Substitutions in a minibinder against phosphoheptose isomerase

The target was a bacterial phosphoheptose isomerase, with this sequence: MLAHLHPHSLLAVDLDGTLCHSEYWGKGTPKPIKENIAIVKKLYFAGYHIVIYTARNPSFRMVTEHWLQKNGVWYHALVMGERKMGFDLLIDDKAINSKDFFDGNIWKQIMR

The starting binder, 71 residues long, was: QNFFPYRNDPIYKYFMDRLLELVTKFEEGAMDPEKILKKLQALIDEAEDKDEDFFRFLQSQYDEIKRMAEQ

All structures and binding changes here were computed, not measured, with each variant judged by how a structure prediction model scored its interface.

1. The binder's leucine 20, in helix 1, was changed to valine. The leucine had packed against the target's Thr29, Val63 and Trp67. The variant was inferior to the starting design by the score and was set aside. It could not be placed reliably on the target, perhaps because valine was too short to span those residues.

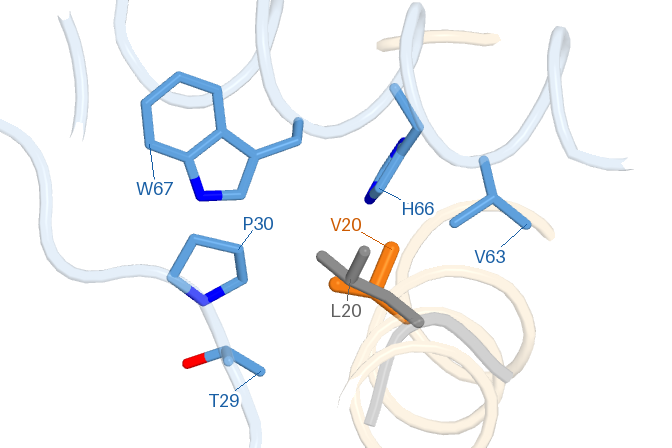
Leucine 20 to valine near target Thr29, Val63 and Trp67, with the old side chain gray, the new one orange and target residues blue. Here and below, any dashes link polar atoms that lie close in one sampled model; the text follows the consensus of the predictions, so the two can differ.

2. Two helix 1 substitutions came together, glutamate 21 to arginine and valine 23 to alanine. Glu21 had rested on target Gly28, and Val23 on Phe60 and Val63. The pair was expected to reduce affinity and was dropped. No dependable complex emerged, and either the charge reversal or the smaller hydrophobic side chain could have been responsible.

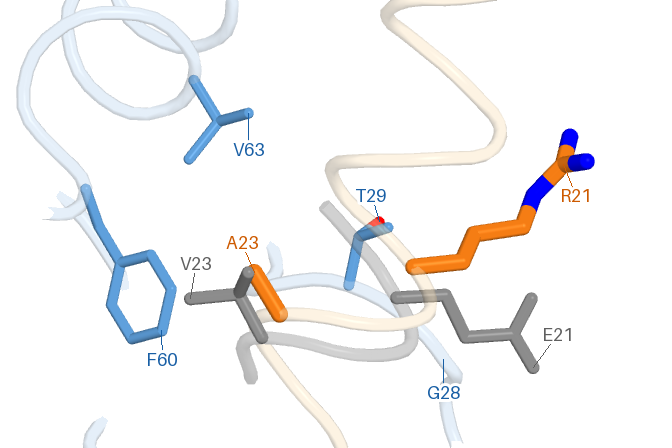
Glutamate 21 to arginine and valine 23 to alanine, with target Gly28, Thr29, Phe60 and Val63.

3. Glutamate 28, which lay against target Tyr24 at the end of helix 1, was changed to glycine. This was expected to enhance affinity, and the variant became the best design so far. The glycine only grazed target Trp25, so any benefit probably came from removing a charged side chain or letting the helix end more easily.

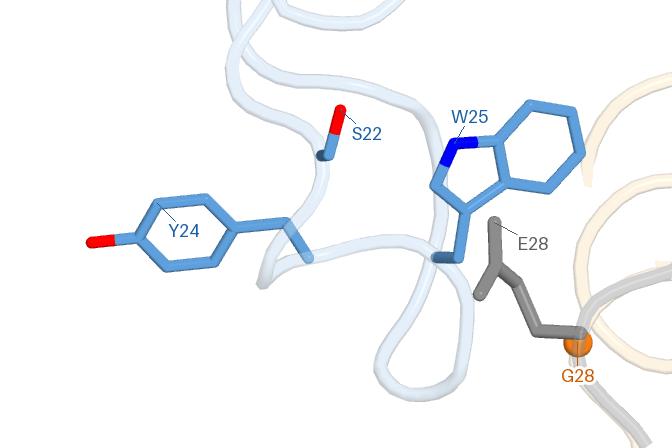
Glutamate 28 to glycine, beside target Tyr24 and Trp25.

4. In helix 3, glutamate 64 was changed to valine. The glutamate had packed against target Ser59 and hydrogen-bonded to it. By the score, the result was far inferior to the best design so far. Its placement was uncertain, but valine cannot make that side-chain hydrogen bond and also suits a helix less well.

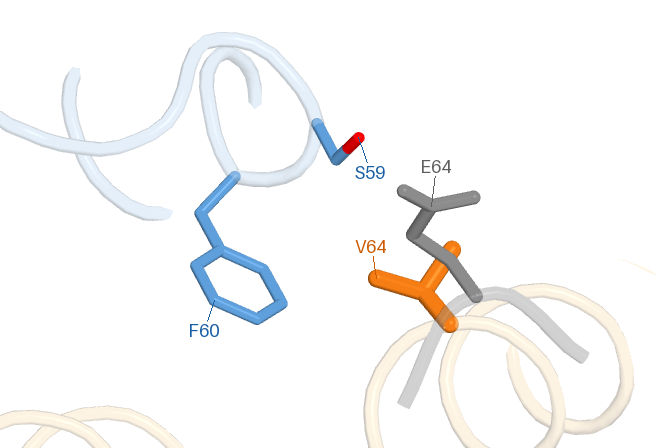
Glutamate 64 to valine, with target Ser59 and Phe60.

5. This step combined phenylalanine 3 to asparagine with glutamate 21 to isoleucine. Phe3, in the N-terminal loop, had no lasting target contact, while Glu21 brushed target Gly28 and Thr29. Expected affinity was essentially unchanged, and neither substitution was kept. Asn3 also made no consistent contact, and Ile21 settled on Gly28, apparently adding little.

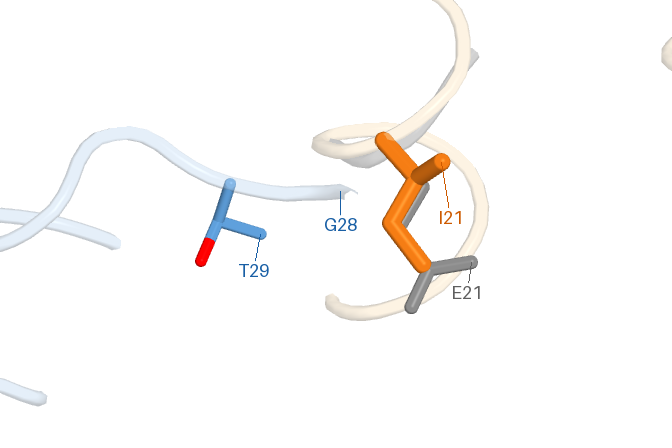
Glutamate 21 to isoleucine, next to target Gly28 and Thr29.

6. Methionine 16 of helix 1, packed against Met62, Val63 and His66 on a target helix, was changed to serine. A large reduction in affinity was expected, and methionine stayed. The model found no convincing binding arrangement, plausibly because a small polar residue left that largely hydrophobic patch uncovered.

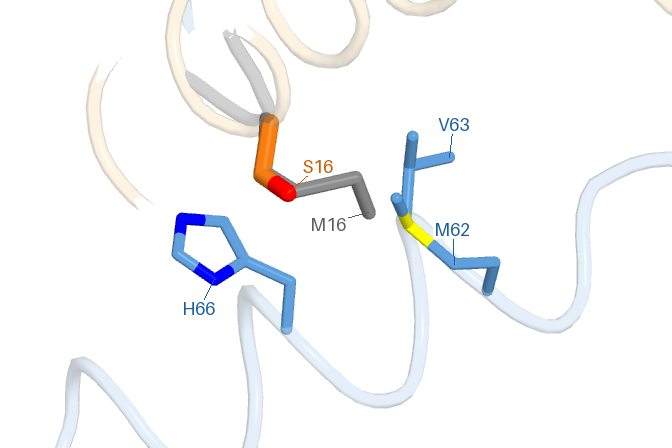
Methionine 16 to serine, facing target Met62, Val63 and His66.

7. Threonine 24 to valine, in helix 1, was paired with methionine 68 to leucine, in helix 3. Thr24 had touched target Trp25, Gly28 and Pro30, and Met68 had touched Asn57 and Phe60. The variant was about level by the score and was not adopted. Val24 added target Gly26 to its contacts, while Leu68 retained only Phe60. Both replacements were close in size to the originals, which may explain the tie.

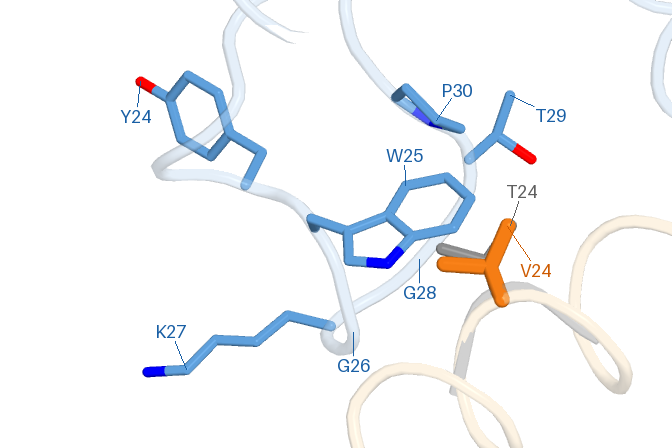
Threonine 24 to valine, beside the target stretch from Tyr24 to Pro30.

8. Aspartate 17 in helix 1 was changed to arginine. The aspartate had formed a hydrogen bond with target His66 and a salt bridge with Lys70. The substitution was expected to reduce affinity and was discarded. Arg17 lost both interactions and merely skimmed target Thr29, as might be expected of a positive charge placed near a lysine.

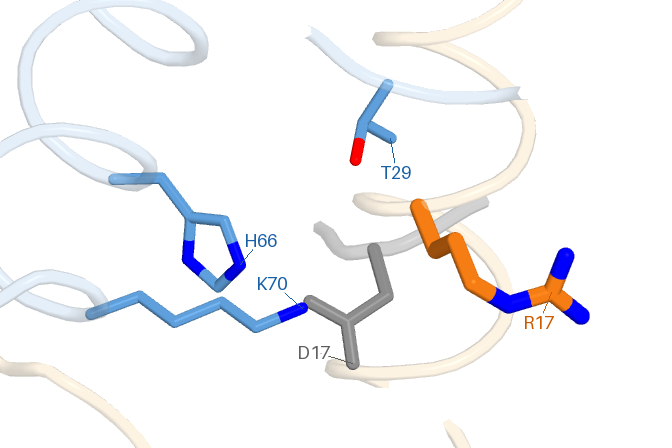
Aspartate 17 to arginine, with target Thr29, His66 and Lys70.

9. Next came aspartate 17 to asparagine together with glutamine 61 to tyrosine. Asp17 had engaged target His66 and Lys70, and Gln61 in helix 3 had hydrogen-bonded to the backbone of Ser59. The combination was far inferior by the score and gave no trustworthy complex. Losing the charge and adding a bulky ring were both possible causes.

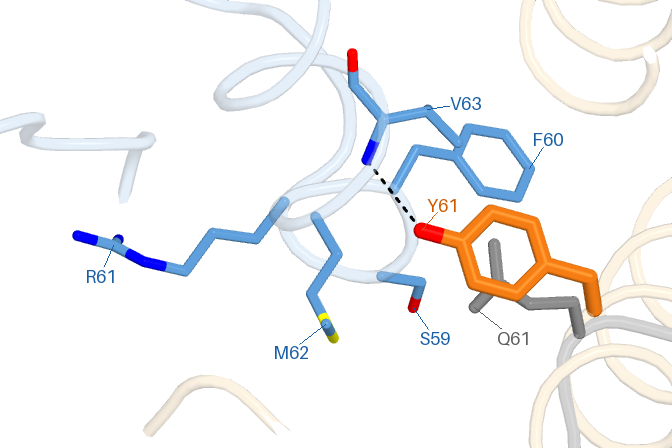
Glutamine 61 to tyrosine, near target Ser59 to Val63.

10. Phenylalanine 26, late in helix 1 and packed against target Phe60, was changed to leucine. This was expected to reduce affinity sharply, so the phenylalanine remained. With the binder's position unresolved, the reason was a matter of inference, but leucine may have been a poor stand-in for contact between two aromatic rings.

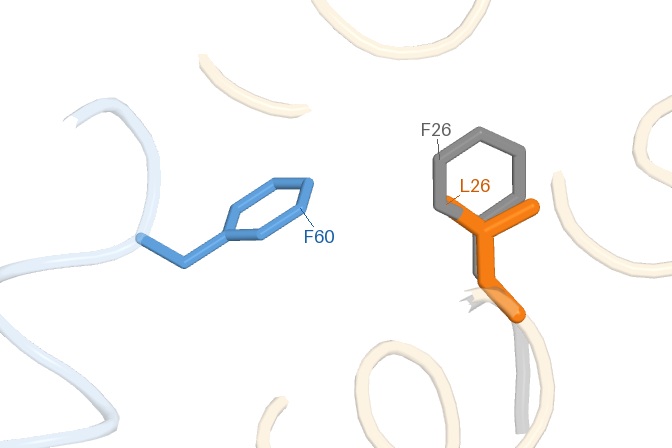
Phenylalanine 26 to leucine, opposite target Phe60.

11. Threonine 24, against target Trp25, Gly28 and Pro30, was changed to serine. The variant was superior by the score and became the best design so far. Ser24 packed only on Gly28, but binder Glu21 gained hydrogen bonds to the side chain and backbone of target Thr29, and binder Lys25 met target Lys27. Unlike threonine and valine, serine is unbranched, which may have let the target loop settle closer.

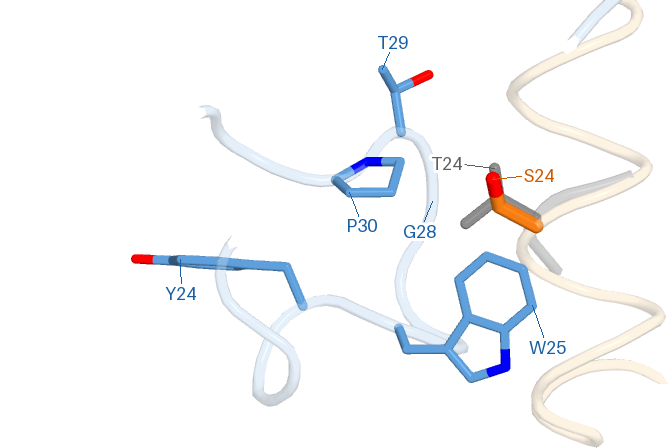
Threonine 24 to serine, with target Trp25, Gly28, Thr29 and Pro30.

12. Methionine 16 to leucine was combined with methionine 68 to leucine. Met16 had contacted target Met62, Val63 and His66, and Met68 had contacted Phe60. Together they were expected to enhance affinity, and both were carried forward. Leu16 kept Met62 and His66, and Leu68 kept Phe60. Binder Ser24 gained packing on target Trp25 and hydrogen bonds to the backbone of Gly26 and Gly28. Meanwhile binder Phe4 left target Glu65 and Gln69, and binder Ala30 left Gly26. The less flexible leucines may have reseated the binder, though neither could be credited alone.

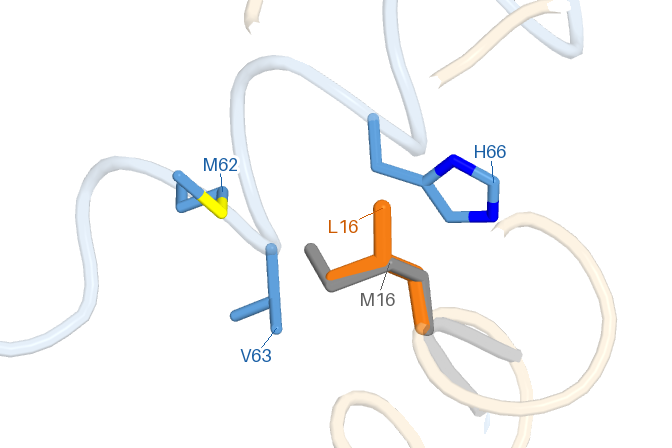
Methionine 16 to leucine, against target Met62, Val63 and His66.

13. Aspartate 17, still bonded to target His66 and Lys70, was changed to serine. The score placed this variant below the best design so far. Ser17 preserved the hydrogen bond to His66 but not the salt bridge, suggesting, as arginine had, that the negative charge mattered.

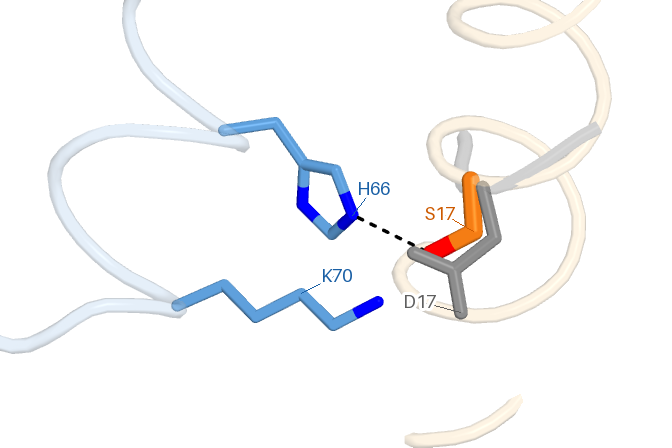
Aspartate 17 to serine, with target His66 and Lys70.

14. Arginine 7 in the N-terminal loop, which formed a salt bridge with target Glu65, was changed to tyrosine. Affinity was expected to fall steeply, and the substitution was dropped. Tyr7 packed on target Gln69 and binder Tyr6 reached Met62, but binder Ser24 lost its hydrogen bonds to the target backbone. Removing the charge pair may have shifted the whole binder.

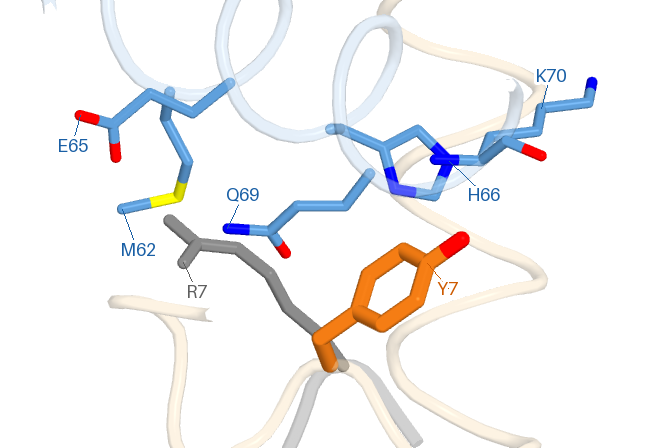
Arginine 7 to tyrosine, near target Met62, Glu65 and Gln69.

15. Leucine 19, resting on target Val63 from helix 1, was changed to isoleucine. This proved inferior by the score, and leucine was retained. Ile19 still touched Val63, so the contacts offered no explanation. Its branch next to the backbone may have fitted the helix less well.

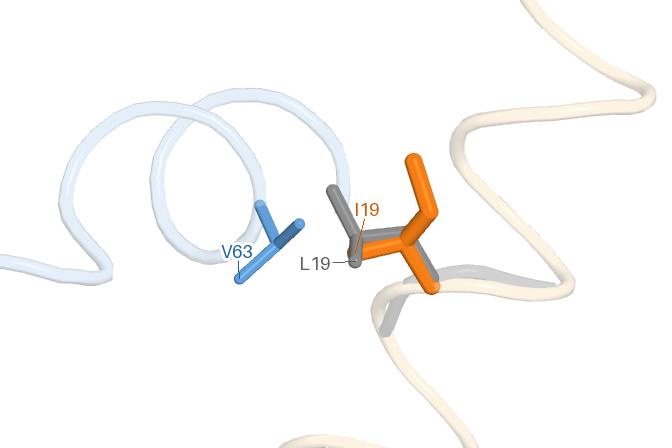
Leucine 19 to isoleucine, beside target Val63.

16. Phenylalanine 4 to leucine was tried with leucine 16 to glutamine. Both original residues had packed on target Met62, and Leu16 also on His66. The pair was expected to reduce affinity greatly and was not kept. Leu4 only brushed target Gln69 and Gln16 held only His66, so the likely cost was their shared loss of Met62.

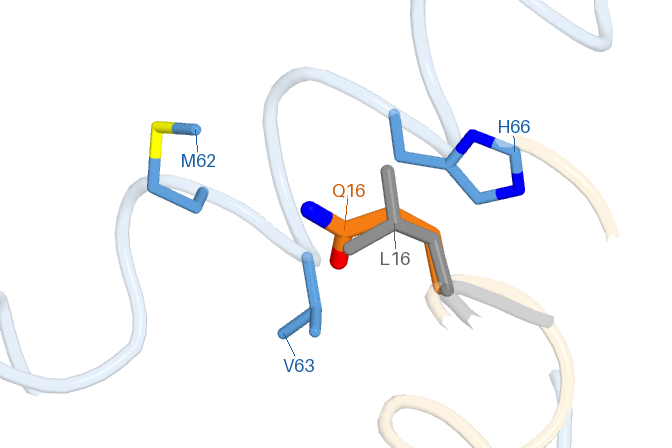
Leucine 16 to glutamine, with target Met62, Val63 and His66.

17. Lysine 13 of helix 1, lying against target His66, was changed to isoleucine. Enhanced affinity was expected, making this the best design so far. Ile13 touched the same histidine, and may have offered its ring a firmer nonpolar surface while removing a positive charge.

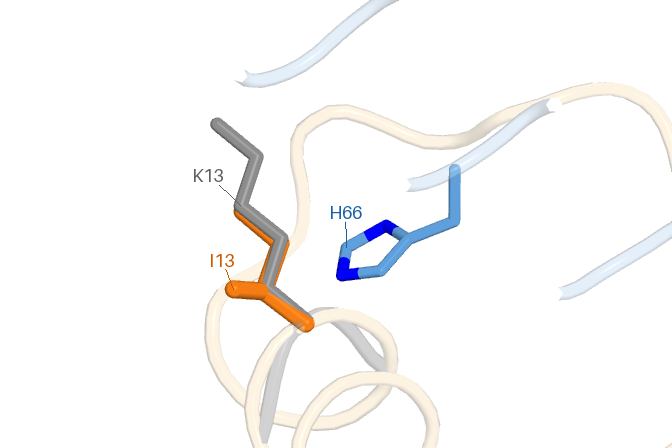
Lysine 13 to isoleucine, next to target His66.

18. Leucine 16, on target Met62 and His66, was changed to glutamine, this time alone. The variant was far inferior by the score, so leucine stayed. Gln16 again lacked the Met62 contact, while binder Leu20 lost target Pro30 and binder Glu64 lost Phe60. Like serine earlier, glutamine seemed too polar for this position.

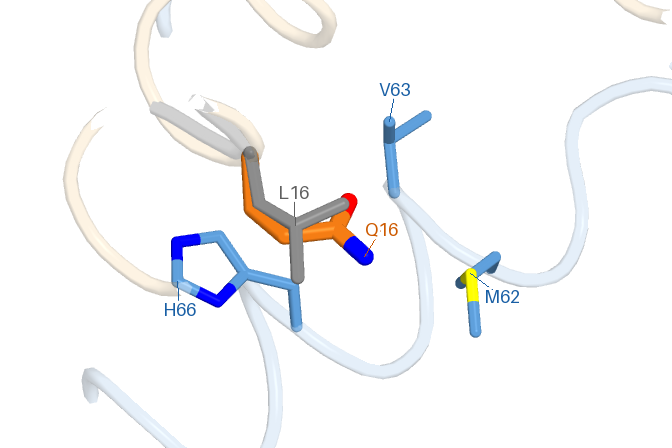
Leucine 16 to glutamine, facing target Met62, Val63 and His66.

19. Lysine 25 in helix 1, packed against target Lys27 and Gly28, was changed to glutamine. A large drop in affinity was expected, and the substitution was discarded. Gln25 made only glancing contact with target Gly26 and Gly28. Binder Leu20 exchanged target Pro30 for Thr29, Ile13 lost His66, and Ser24 lost Trp25. The lysine's long aliphatic stem had perhaps helped hold the target loop in position.

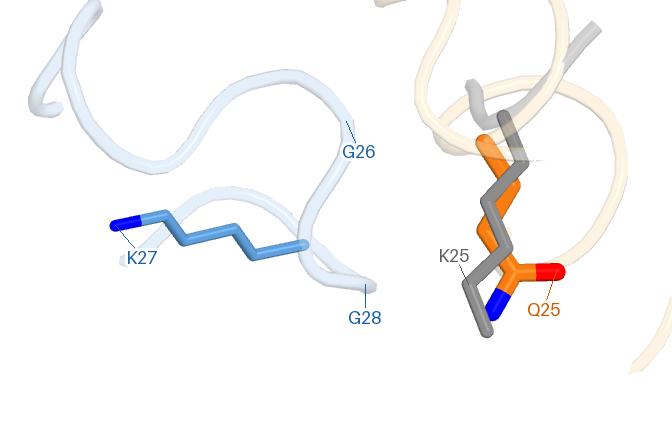
Lysine 25 to glutamine, beside target Gly26, Lys27 and Gly28.

The best design overall came from step 17 and carried Ile13, Leu16, Ser24, Gly28 and Leu68. It was far superior to the starting design by the score, and its interface was predicted with confidence.

Its sequence was: QNFFPYRNDPIYIYFLDRLLELVSKFEGGAMDPEKILKKLQALIDEAEDKDEDFFRFLQSQYDEIKRLAEQ

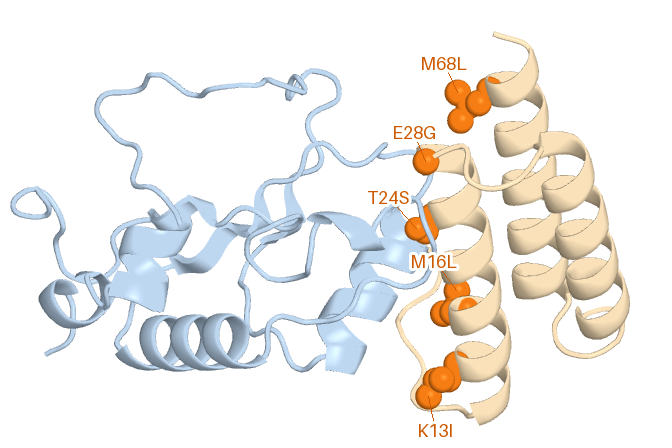
The final complex, with the target pale blue, the binder pale orange and side chains that differ from the start as orange spheres.

For this target, the predictions favored hydrophobic cover along Met62, Val63, His66 and Trp67, supplied by the binder's Ile13, Leu16, Leu19 and Leu20. Target Phe60 was surrounded by binder Val23, Ile65, Leu68 and Phe26, where an aromatic ring was preferred to leucine. Polar partners were favored at the edges: binder Asp17 for target His66 and Lys70, Glu64 for Ser59, and Arg7, although its salt bridge to Glu65 was not evident in the final model. Against the target loop from Trp25 to Pro30, they favored a small serine at binder position 24 that could hydrogen-bond to the backbone, lysine at 25 and glycine at 28.

They argued against polar residues at binder position 16, beta-branched ones at 19, 20 and 64, and giving up the charged residues at 7, 17 and 25.